Nanobody Variants Against tRNA Pseudouridine Synthase B

The target was tRNA pseudouridine synthase B from the Bacteroidota/Chlorobiota group.

Target sequence: MTLAKGKPFKPDWNGKGEILLVDKPEEWTSFDVVKKVRSLFRIGKIGHAGTLDPKATGLLILCTGPRTKSVTRFMELEKVYLGTMELGISTASFDMETPILARRSIEGVSEELLRSVMARFTGKQLQVPPMYSAAKFGGKPLYKFARRGRTVERATKEISVDLFDLVAFDPPRVQFAVRCSKGTYIRSLVHDVGTELGCGAVLTALRRTRIGSYDVRDAWTVDELITLKGRPAAA

Starting nanobody, numbered sequentially rather than by an antibody scheme: QLQLVESGGGLVQAGGSLRLSCTASGSTDRMGWFRQGPGKEREFVAVIFVRFGVTYYVDSVKGRFTISRDNAKNTLYLQMNSLKSEDTAVYYCAAQAYRGGTNEVYWGKGTRVTVSS

Folding the sequences together gives this model.
């Protein structure tokens, strides 16, 4: 059923269908991964269960054949991310995809202050929406980013965060881990932390490490899948 | 349980002004306004972060709407100037407060704003 590393690779792509764990590389769209996997294994019906931006890396779940009907189930699961934010700057997109709008001093931001602010972001949150997604970018329609049923980054009325940990404090850059509900925009969470600190912050790197019980450590890279070249491997 | 009481809605001609108020029964970390127009989903309008007074607005209201807060009264305001017909909506006050070791989000019942052409 689930095609993960360390298990037999004996796919039934079109019959029962498969759930394939892929570690999406940077600069690939989620669709690029689907297209590559479809072509590599000559799969009839395949889709992904939760978009990652091109700049993001990490766990992307693909569903094949009858399993494509399970996509919504994976989208509802909690997620874990490892991220990097840059303190002291603001952008319209809450990441580095648009120009810097403001720079502010981070002199008053200690590790202790940052930990205390992050700790107060457990539970339900009001999200400030990413304002960038409300406008066309460079004349291109936003549906290029999965507008037809795949969300452009939109604020929900509320989201929940179960865990929000400081991983490394190397100002102006900070690494963090977060476990959160569906519909959480990590860009907005980072923006809100920066606002609460008084200096601003933007997301500069993002890696999805878990979807529910599925872990990116068990996921195939695209290069590993290419090496398999459609040959099932025994465990 | 945090209570939010809104007031200030009403009927106004296009180009006119209204001021909405929302009083919170206790301390909050963040307060904001959302609105729901006829046949539309609830959308973000403006937010103020209580600690530093930093504000954010949806683009469609920038320069026309001002969010502010009277800390002594736990009262949030939305000054709405140069109103347009597309501003017609039910306006909801929302607050985020850290209580019992976690954040909770509270919503007011809403106040109706109608902008006539």
């Amino acid at each position: 059923m689930t095609l993960a590393k360390g298990k037999p690779f004996k796919p039934d792509w079109n019959g029962k269908g498969e759930i394939l764990l892929v570690d999406k590389p940077e600069e690939w769209t989620s669709f690029d991964v689907v297209k590559k996997v479809r072509s590599l294994f000559r799969i009839g019906k395949i889709g992904h269960a939760g978009t990652l931006d091109p700049k993001a890396t990490g766990l992307l779940i693909l569903c094949t054949g009858p399993r494509t009907k399970s996509v919504t189930r994976f989208m509802e699961l909690e997620k874990v991310y490892l991220g990097t934010m840059e303190l002291g700057i603001s952008t319209a997109s809450f990441d580095m995809e648009t120009p810097i709008l403001a720079r502010r001093s981070i002199e008053g931001v200690s590790e202790e202050l940052l930990r205390s602010v992050m700790a107060r972001f457990t539970g339900k949150q009001l999200q400030v929406p990413p304002m960038y997604s409300a406008a066309k970018f460079g004349g291109k329609p936003l549906y290029k980013f999965a507008r037809r049923g795949r969300t452009v980054e939109r604020a929900t009325k509320e989201i929940s965060v179960d865990l929000f940990d400081l991983v490394a404090f190397d100002p102006p850059r900070v690494q963090f881990a977060v476990r959160c509900s569906k519909g959480t925009y990590i860009r907005s969470l980072v923006h809100d932390v920066g606002t609460e600190l008084g200096c601003g912050a933007v997301l500069t790197a993002l890696r999805r490490t878990r979807i529910g019980s599925y872990d990116v450590r068990d996921a195939w890279t695209v290069d590993e899948l290419i090496t398999l070249k459609g040959r099932p491997a025994a465990a | 349980q945090l209570q939010l009481v809104e007031s200030g809605g009403g009927l106004v001609q296009a180009g006119g002004s209204l001021r909405l108020s929302c009083t919170a029964s206790g301390s909050t970390d963040r307060m904001g306004w959302f609105r729901q127009g006829p046949g539309k989903e609830r959308e973000f309008v403006a937010v103020i972060f209580v600690r530093f007074g930093v504000t954010y607005y949806v683009d469609s209201v920038k320069g026309r709407f001002t969010i502010s807060r009277d800390n002594a009264k736990n009262t949030l305001y939305l000054q709405m100037n140069s109103l347009k017909s597309e501003d017609t909506a039910v306006y909801y006050c929302a607050a985020q407060a850290y209580r019992g070791g976690t954040n909770e989000v509270y919503w007011g019942k809403g106040t109706r704003v109608t902008v006539s052409s």

All structures and binding changes described here were computed predictions, not laboratory observations.

1. The replacement p.Thr102Ile was predicted to leave affinity about as it was. The binder's threonine had only grazed target Thr122 and Gly123, whereas the more hydrophobic isoleucine rested against Gly123. Contacts elsewhere were both gained and lost, and the starting design remained the baseline.

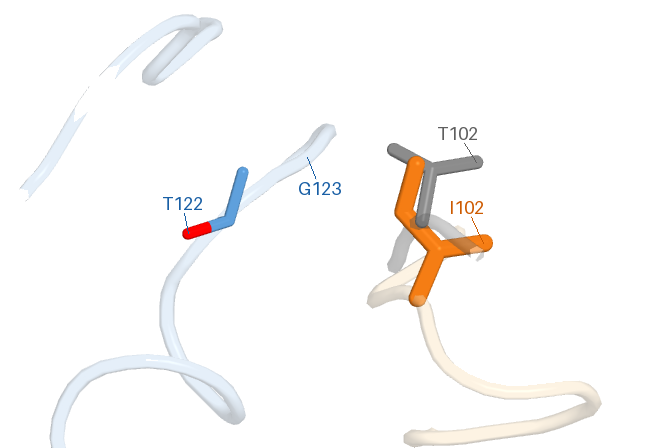
Binder p.Thr102Ile, with the old side chain in gray, the new one in orange, and target Thr122 and Gly123 in blue. Dashes in these pictures mark polar contacts in a single prediction; the discussion ignores those that don't recur across predictions.

2. For p.Asn103Arg, the predicted binding verdict was unfavorable. Binder Asn103 had hydrogen-bonded to the backbone of target Arg120 and Thr122, lain against Gly123 and Lys124, and paired its own backbone with those of Thr122 and Lys124. The mutant could not be placed reliably, but arginine was plausibly too long for such a close fit. Asparagine was kept.

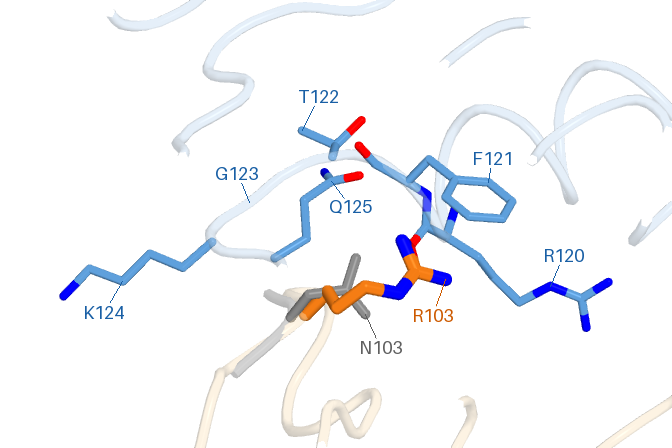
Binder p.Asn103Arg beside the target stretch from Arg120 to Gln125.

3. As a result of p.Asn103Tyr, predicted affinity fell. Again no dependable arrangement emerged, so the new contacts were unknown. Both a charged chain and an aromatic ring had now fared worse, suggesting that the target backbone around Thr122 suited a compact, polar amide. The baseline stood.

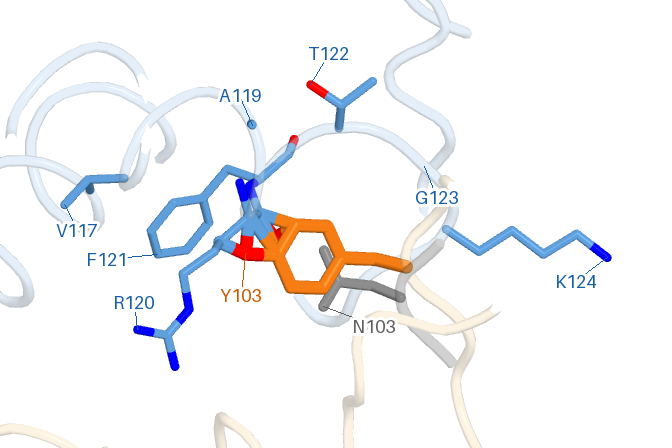
Binder p.Asn103Tyr with target Val117 and Ala119 through Lys124.

4. The expectation for p.Ala95Val was essentially unchanged binding. Alanine and the larger valine each made only glancing contact with target Leu126, so the extra carbons apparently buried little. Binder Trp107 gained a hydrogen bond to target Glu158 without evident benefit, and the replacement was not carried forward.

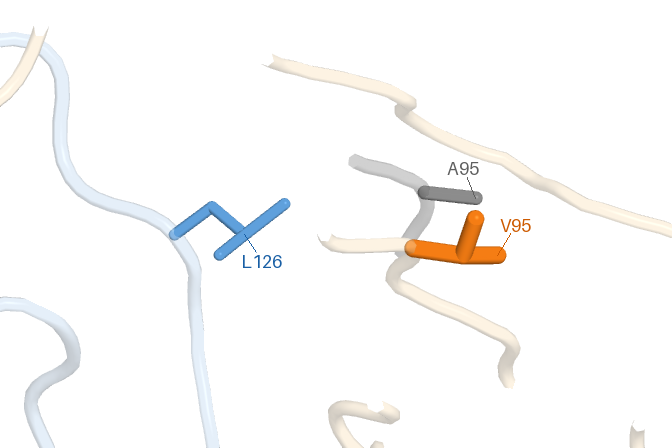
Binder p.Ala95Val near target Leu126.

5. Binding after p.Arg51Trp was tentatively predicted to be reduced. Binder Arg51 had merely brushed target Leu113, Val117 and Glu196, and the mutant's position was uncertain, so contacts did not explain the result. Losing a positive charge near Glu196 or adding a bulky ring might have contributed. Arginine stayed.

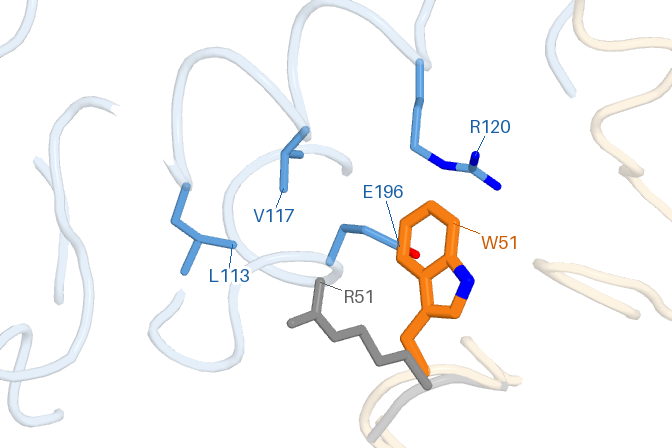
Binder p.Arg51Trp, overlaid on the baseline pose, with target Leu113, Val117, Arg120 and Glu196.

6. The replacement p.Arg30Ser weakened modelled affinity. Binder Arg30 had formed a hydrogen bond to the backbone of target Leu126 and lain against Asp192 in a salt bridge. No trustworthy complex was obtained for the mutant, but a short, neutral serine probably could not reach across the same gap. The baseline was unchanged.

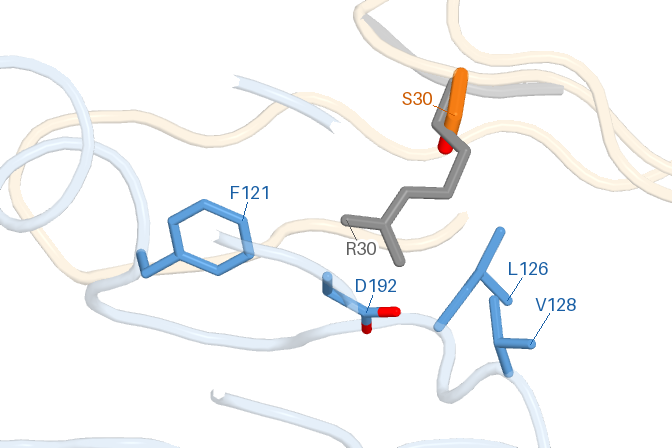
Binder p.Arg30Ser, overlaid on the baseline pose, with target Phe121, Leu126, Val128 and Asp192.

7. For p.Thr102Pro, the computed binding verdict was unfavorable. The binder's threonine had only skimmed target Thr122 and Gly123, and the mutant had no well-defined placement. Because isoleucine had been tolerated here, the likelier problem was the backbone: proline restricts its shape and removes an amide hydrogen, in this case right beside binder Asn103. Threonine was retained.

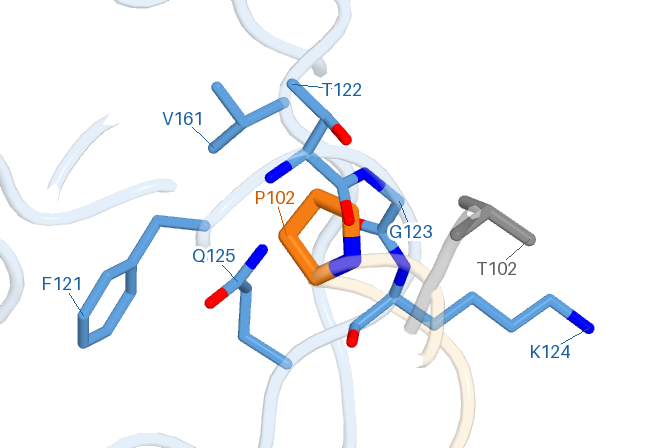
Binder p.Thr102Pro, overlaid on the baseline pose, with target Phe121 through Gln125 and Val161.

8. With p.Arg30Tyr, some predicted affinity was lost. The modelled complex was too uncertain to show whether anything replaced arginine's links to target Leu126 and Asp192. Taken with serine, tyrosine suggested that bulk alone was insufficient and that flexible reach or positive charge mattered. The baseline kept Arg30.

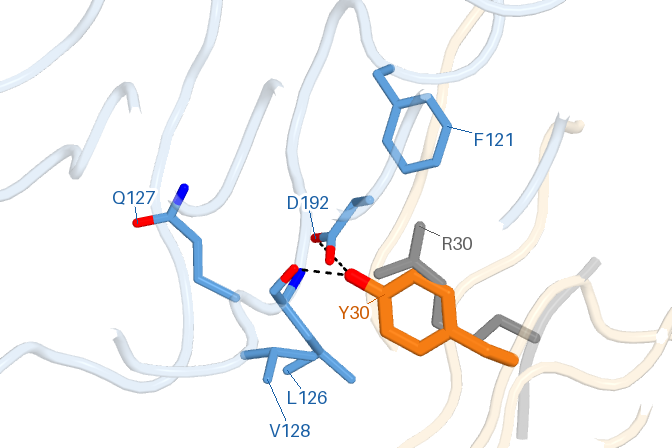
Binder p.Arg30Tyr among target Phe121, Leu126, Gln127, Val128 and Asp192.

9. The expectation for p.Tyr98Ser was weaker binding. Binder Tyr98 had leaned on target Arg120, whose long chain and flat charged group make a good partner for an aromatic ring. Serine presumably offered too little surface, although the mutant's contacts could not be established. It was not adopted.

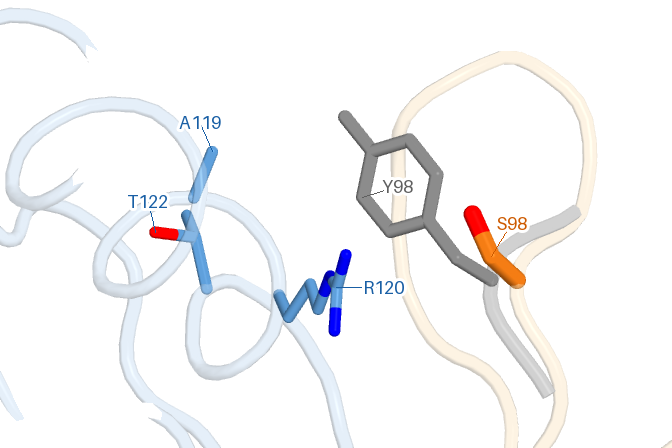
Binder p.Tyr98Ser with target Ala119, Arg120 and Thr122.

10. Binding after p.Tyr98Lys was provisionally predicted to decline. This mutant also lacked a reliable placement. Like serine, lysine removed the ring that had met target Arg120, and its positive charge may additionally have repelled that residue. Tyrosine remained in the baseline.

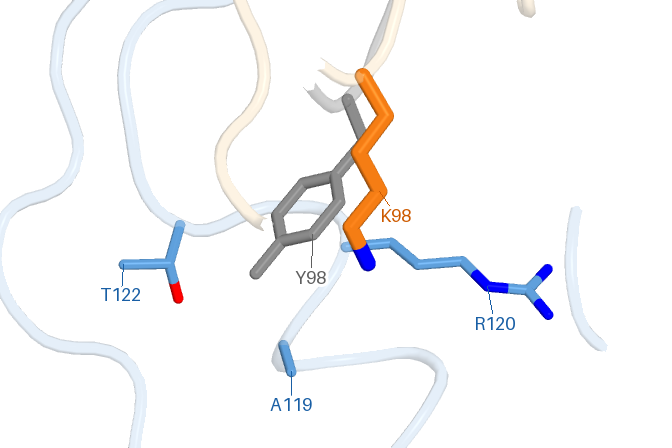
Binder p.Tyr98Lys with target Ala119, Arg120 and Thr122.

11. The replacement p.Tyr56His improved predicted affinity. Binder Tyr56 had sat against target His191 and hydrogen-bonded to Thr195. Histidine kept the His191 contact, hydrogen-bonded to that residue instead, and also touched Val128. Engaging Val128 while bonding to His191 may have accounted for the gain, and this mutant became the baseline.

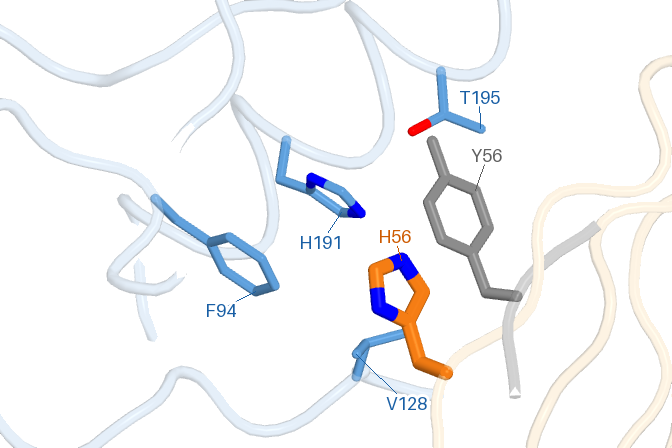
Binder p.Tyr56His with target Phe94, Val128, His191 and Thr195.

12. For p.Tyr98Phe, the predicted binding verdict was neutral against the new baseline. Phenylalanine preserved tyrosine's contact with target Arg120 and also reached Ala119. Alongside the serine and lysine results, this implied that the ring mattered and the hydroxyl was dispensable. The replacement was not carried forward.

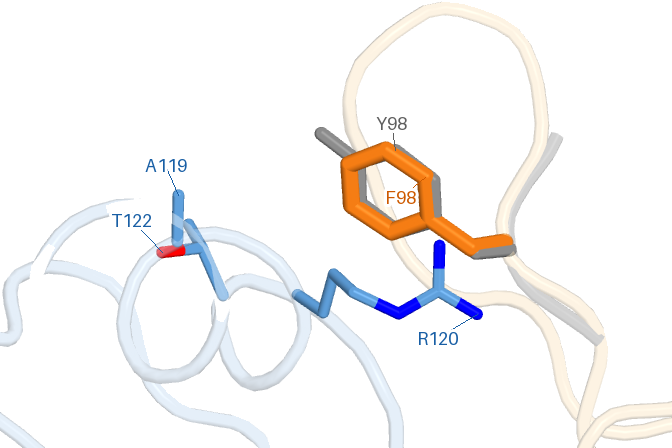
Binder p.Tyr98Phe with target Ala119, Arg120 and Thr122.

13. As a result of p.Gln96Asn, predicted affinity rose greatly. Asparagine, shorter by one methylene, made the same contacts as glutamine, lying against target Gln125 and hydrogen-bonding to the Leu126 backbone. Elsewhere, binder Asn103 gained a hydrogen bond to the backbone of target Lys124. Binder Arg30 lost its packing and salt bridge with target Asp192, and binder Ala94 lost contact with target Leu126. The shorter amide may have let the binder's loop settle better, but the contacts did not explain so large a gain. The new baseline carried His56 and Asn96.

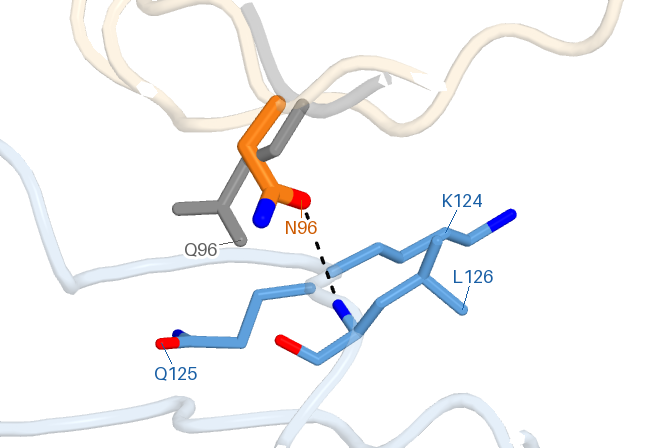
Binder p.Gln96Asn beside target Lys124, Gln125 and Leu126.

14. The expectation for p.Asp29Tyr was far weaker binding. Binder Asp29 had formed a salt bridge with target Arg120, whereas tyrosine hydrogen-bonded to that residue's backbone and pressed against Phe121. Binder Arg30 left target Phe121 and regained its bonds to Leu126 and Asp192. Binder Asn103 gained a hydrogen bond to the target backbone at Arg120, while binder Thr102 lost one at Thr122. The new contacts apparently could not offset the losses, of which the charge pairing with Arg120 was probably the most important. Aspartate was kept.

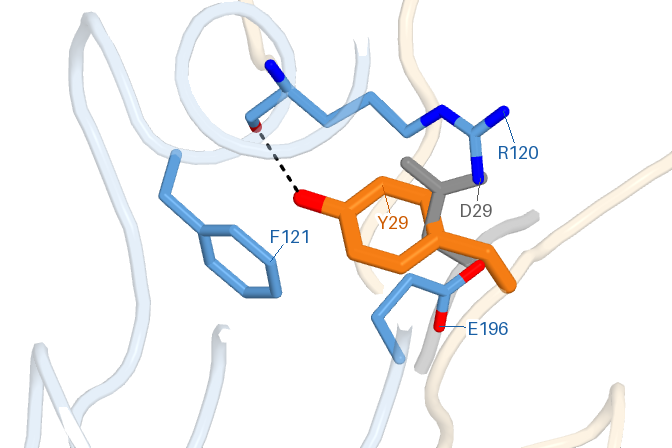
Binder p.Asp29Tyr with target Arg120, Phe121 and Glu196.

15. Binding after p.His56Tyr was tentatively predicted to improve. In the baseline containing Asn96, binder His56 only rested against target His191. The restored tyrosine contacted Val128, His191 and Thr195 and hydrogen-bonded to the latter two. This reversed the preference seen in mutant 11, yet each time the favored residue was the one that touched Val128 and bonded to His191. The better side chain therefore seemed to depend on the rest of the binder, and tyrosine was carried forward.

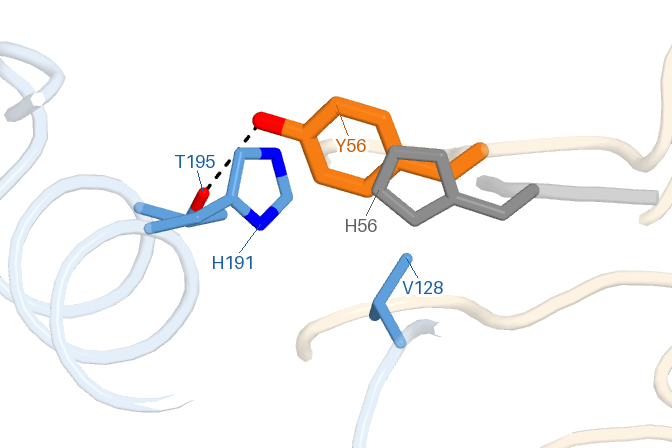
Binder p.His56Tyr with target Val128, His191 and Thr195.

The best design overall was mutant 15: QLQLVESGGGLVQAGGSLRLSCTASGSTDRMGWFRQGPGKEREFVAVIFVRFGVTYYVDSVKGRFTISRDNAKNTLYLQMNSLKSEDTAVYYCAANAYRGGTNEVYWGKGTRVTVSS

With position 56 back to tyrosine, it differed from the start only by p.Gln96Asn. Its predicted binding was far better than that of the start, and its interface was modelled with confidence.

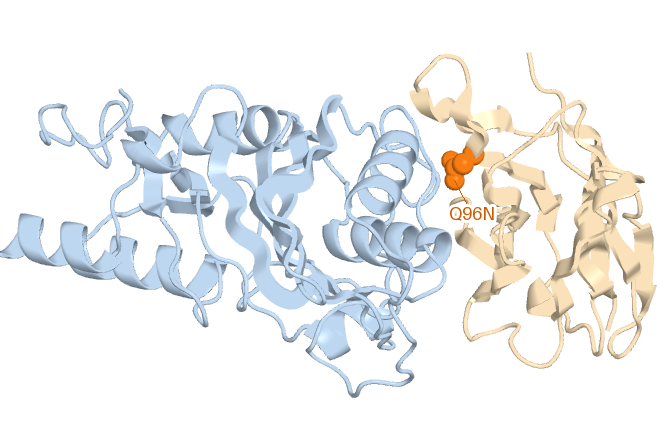
The final complex, with the target in pale blue, the binder in pale orange, and the changed side chain, binder Asn96, as orange spheres.

The predictions favored a binder that followed the target loop from Thr122 to Leu126 closely, with short amides at positions 96 and 103 bonding to its backbone. Binder Phe34, Val105 and Trp107 supplied hydrophobic surface around target Leu126, while binder Phe49, Phe52 and Val54 covered the target region from Asp192 to Gly198, although none of these was varied.

Target Arg120 was best served by a negative charge at binder position 29 and an aromatic ring at 98. Position 56 favored a polar ring able to touch target Val128 and hydrogen-bond to His191, which meant tyrosine once binder Asn96 was present. Arginine was preferred at binder positions 30 and 51, even though Arg30 finally lay against target Phe121 without its original salt bridge. Modestly larger hydrophobic residues at 95 and 102 brought no clear benefit. The predictions argued against bulky residues at 103, proline at 102, loss of the ring at 98, and trading the charges at 29, 30 or 51 for the neutral side chains tried.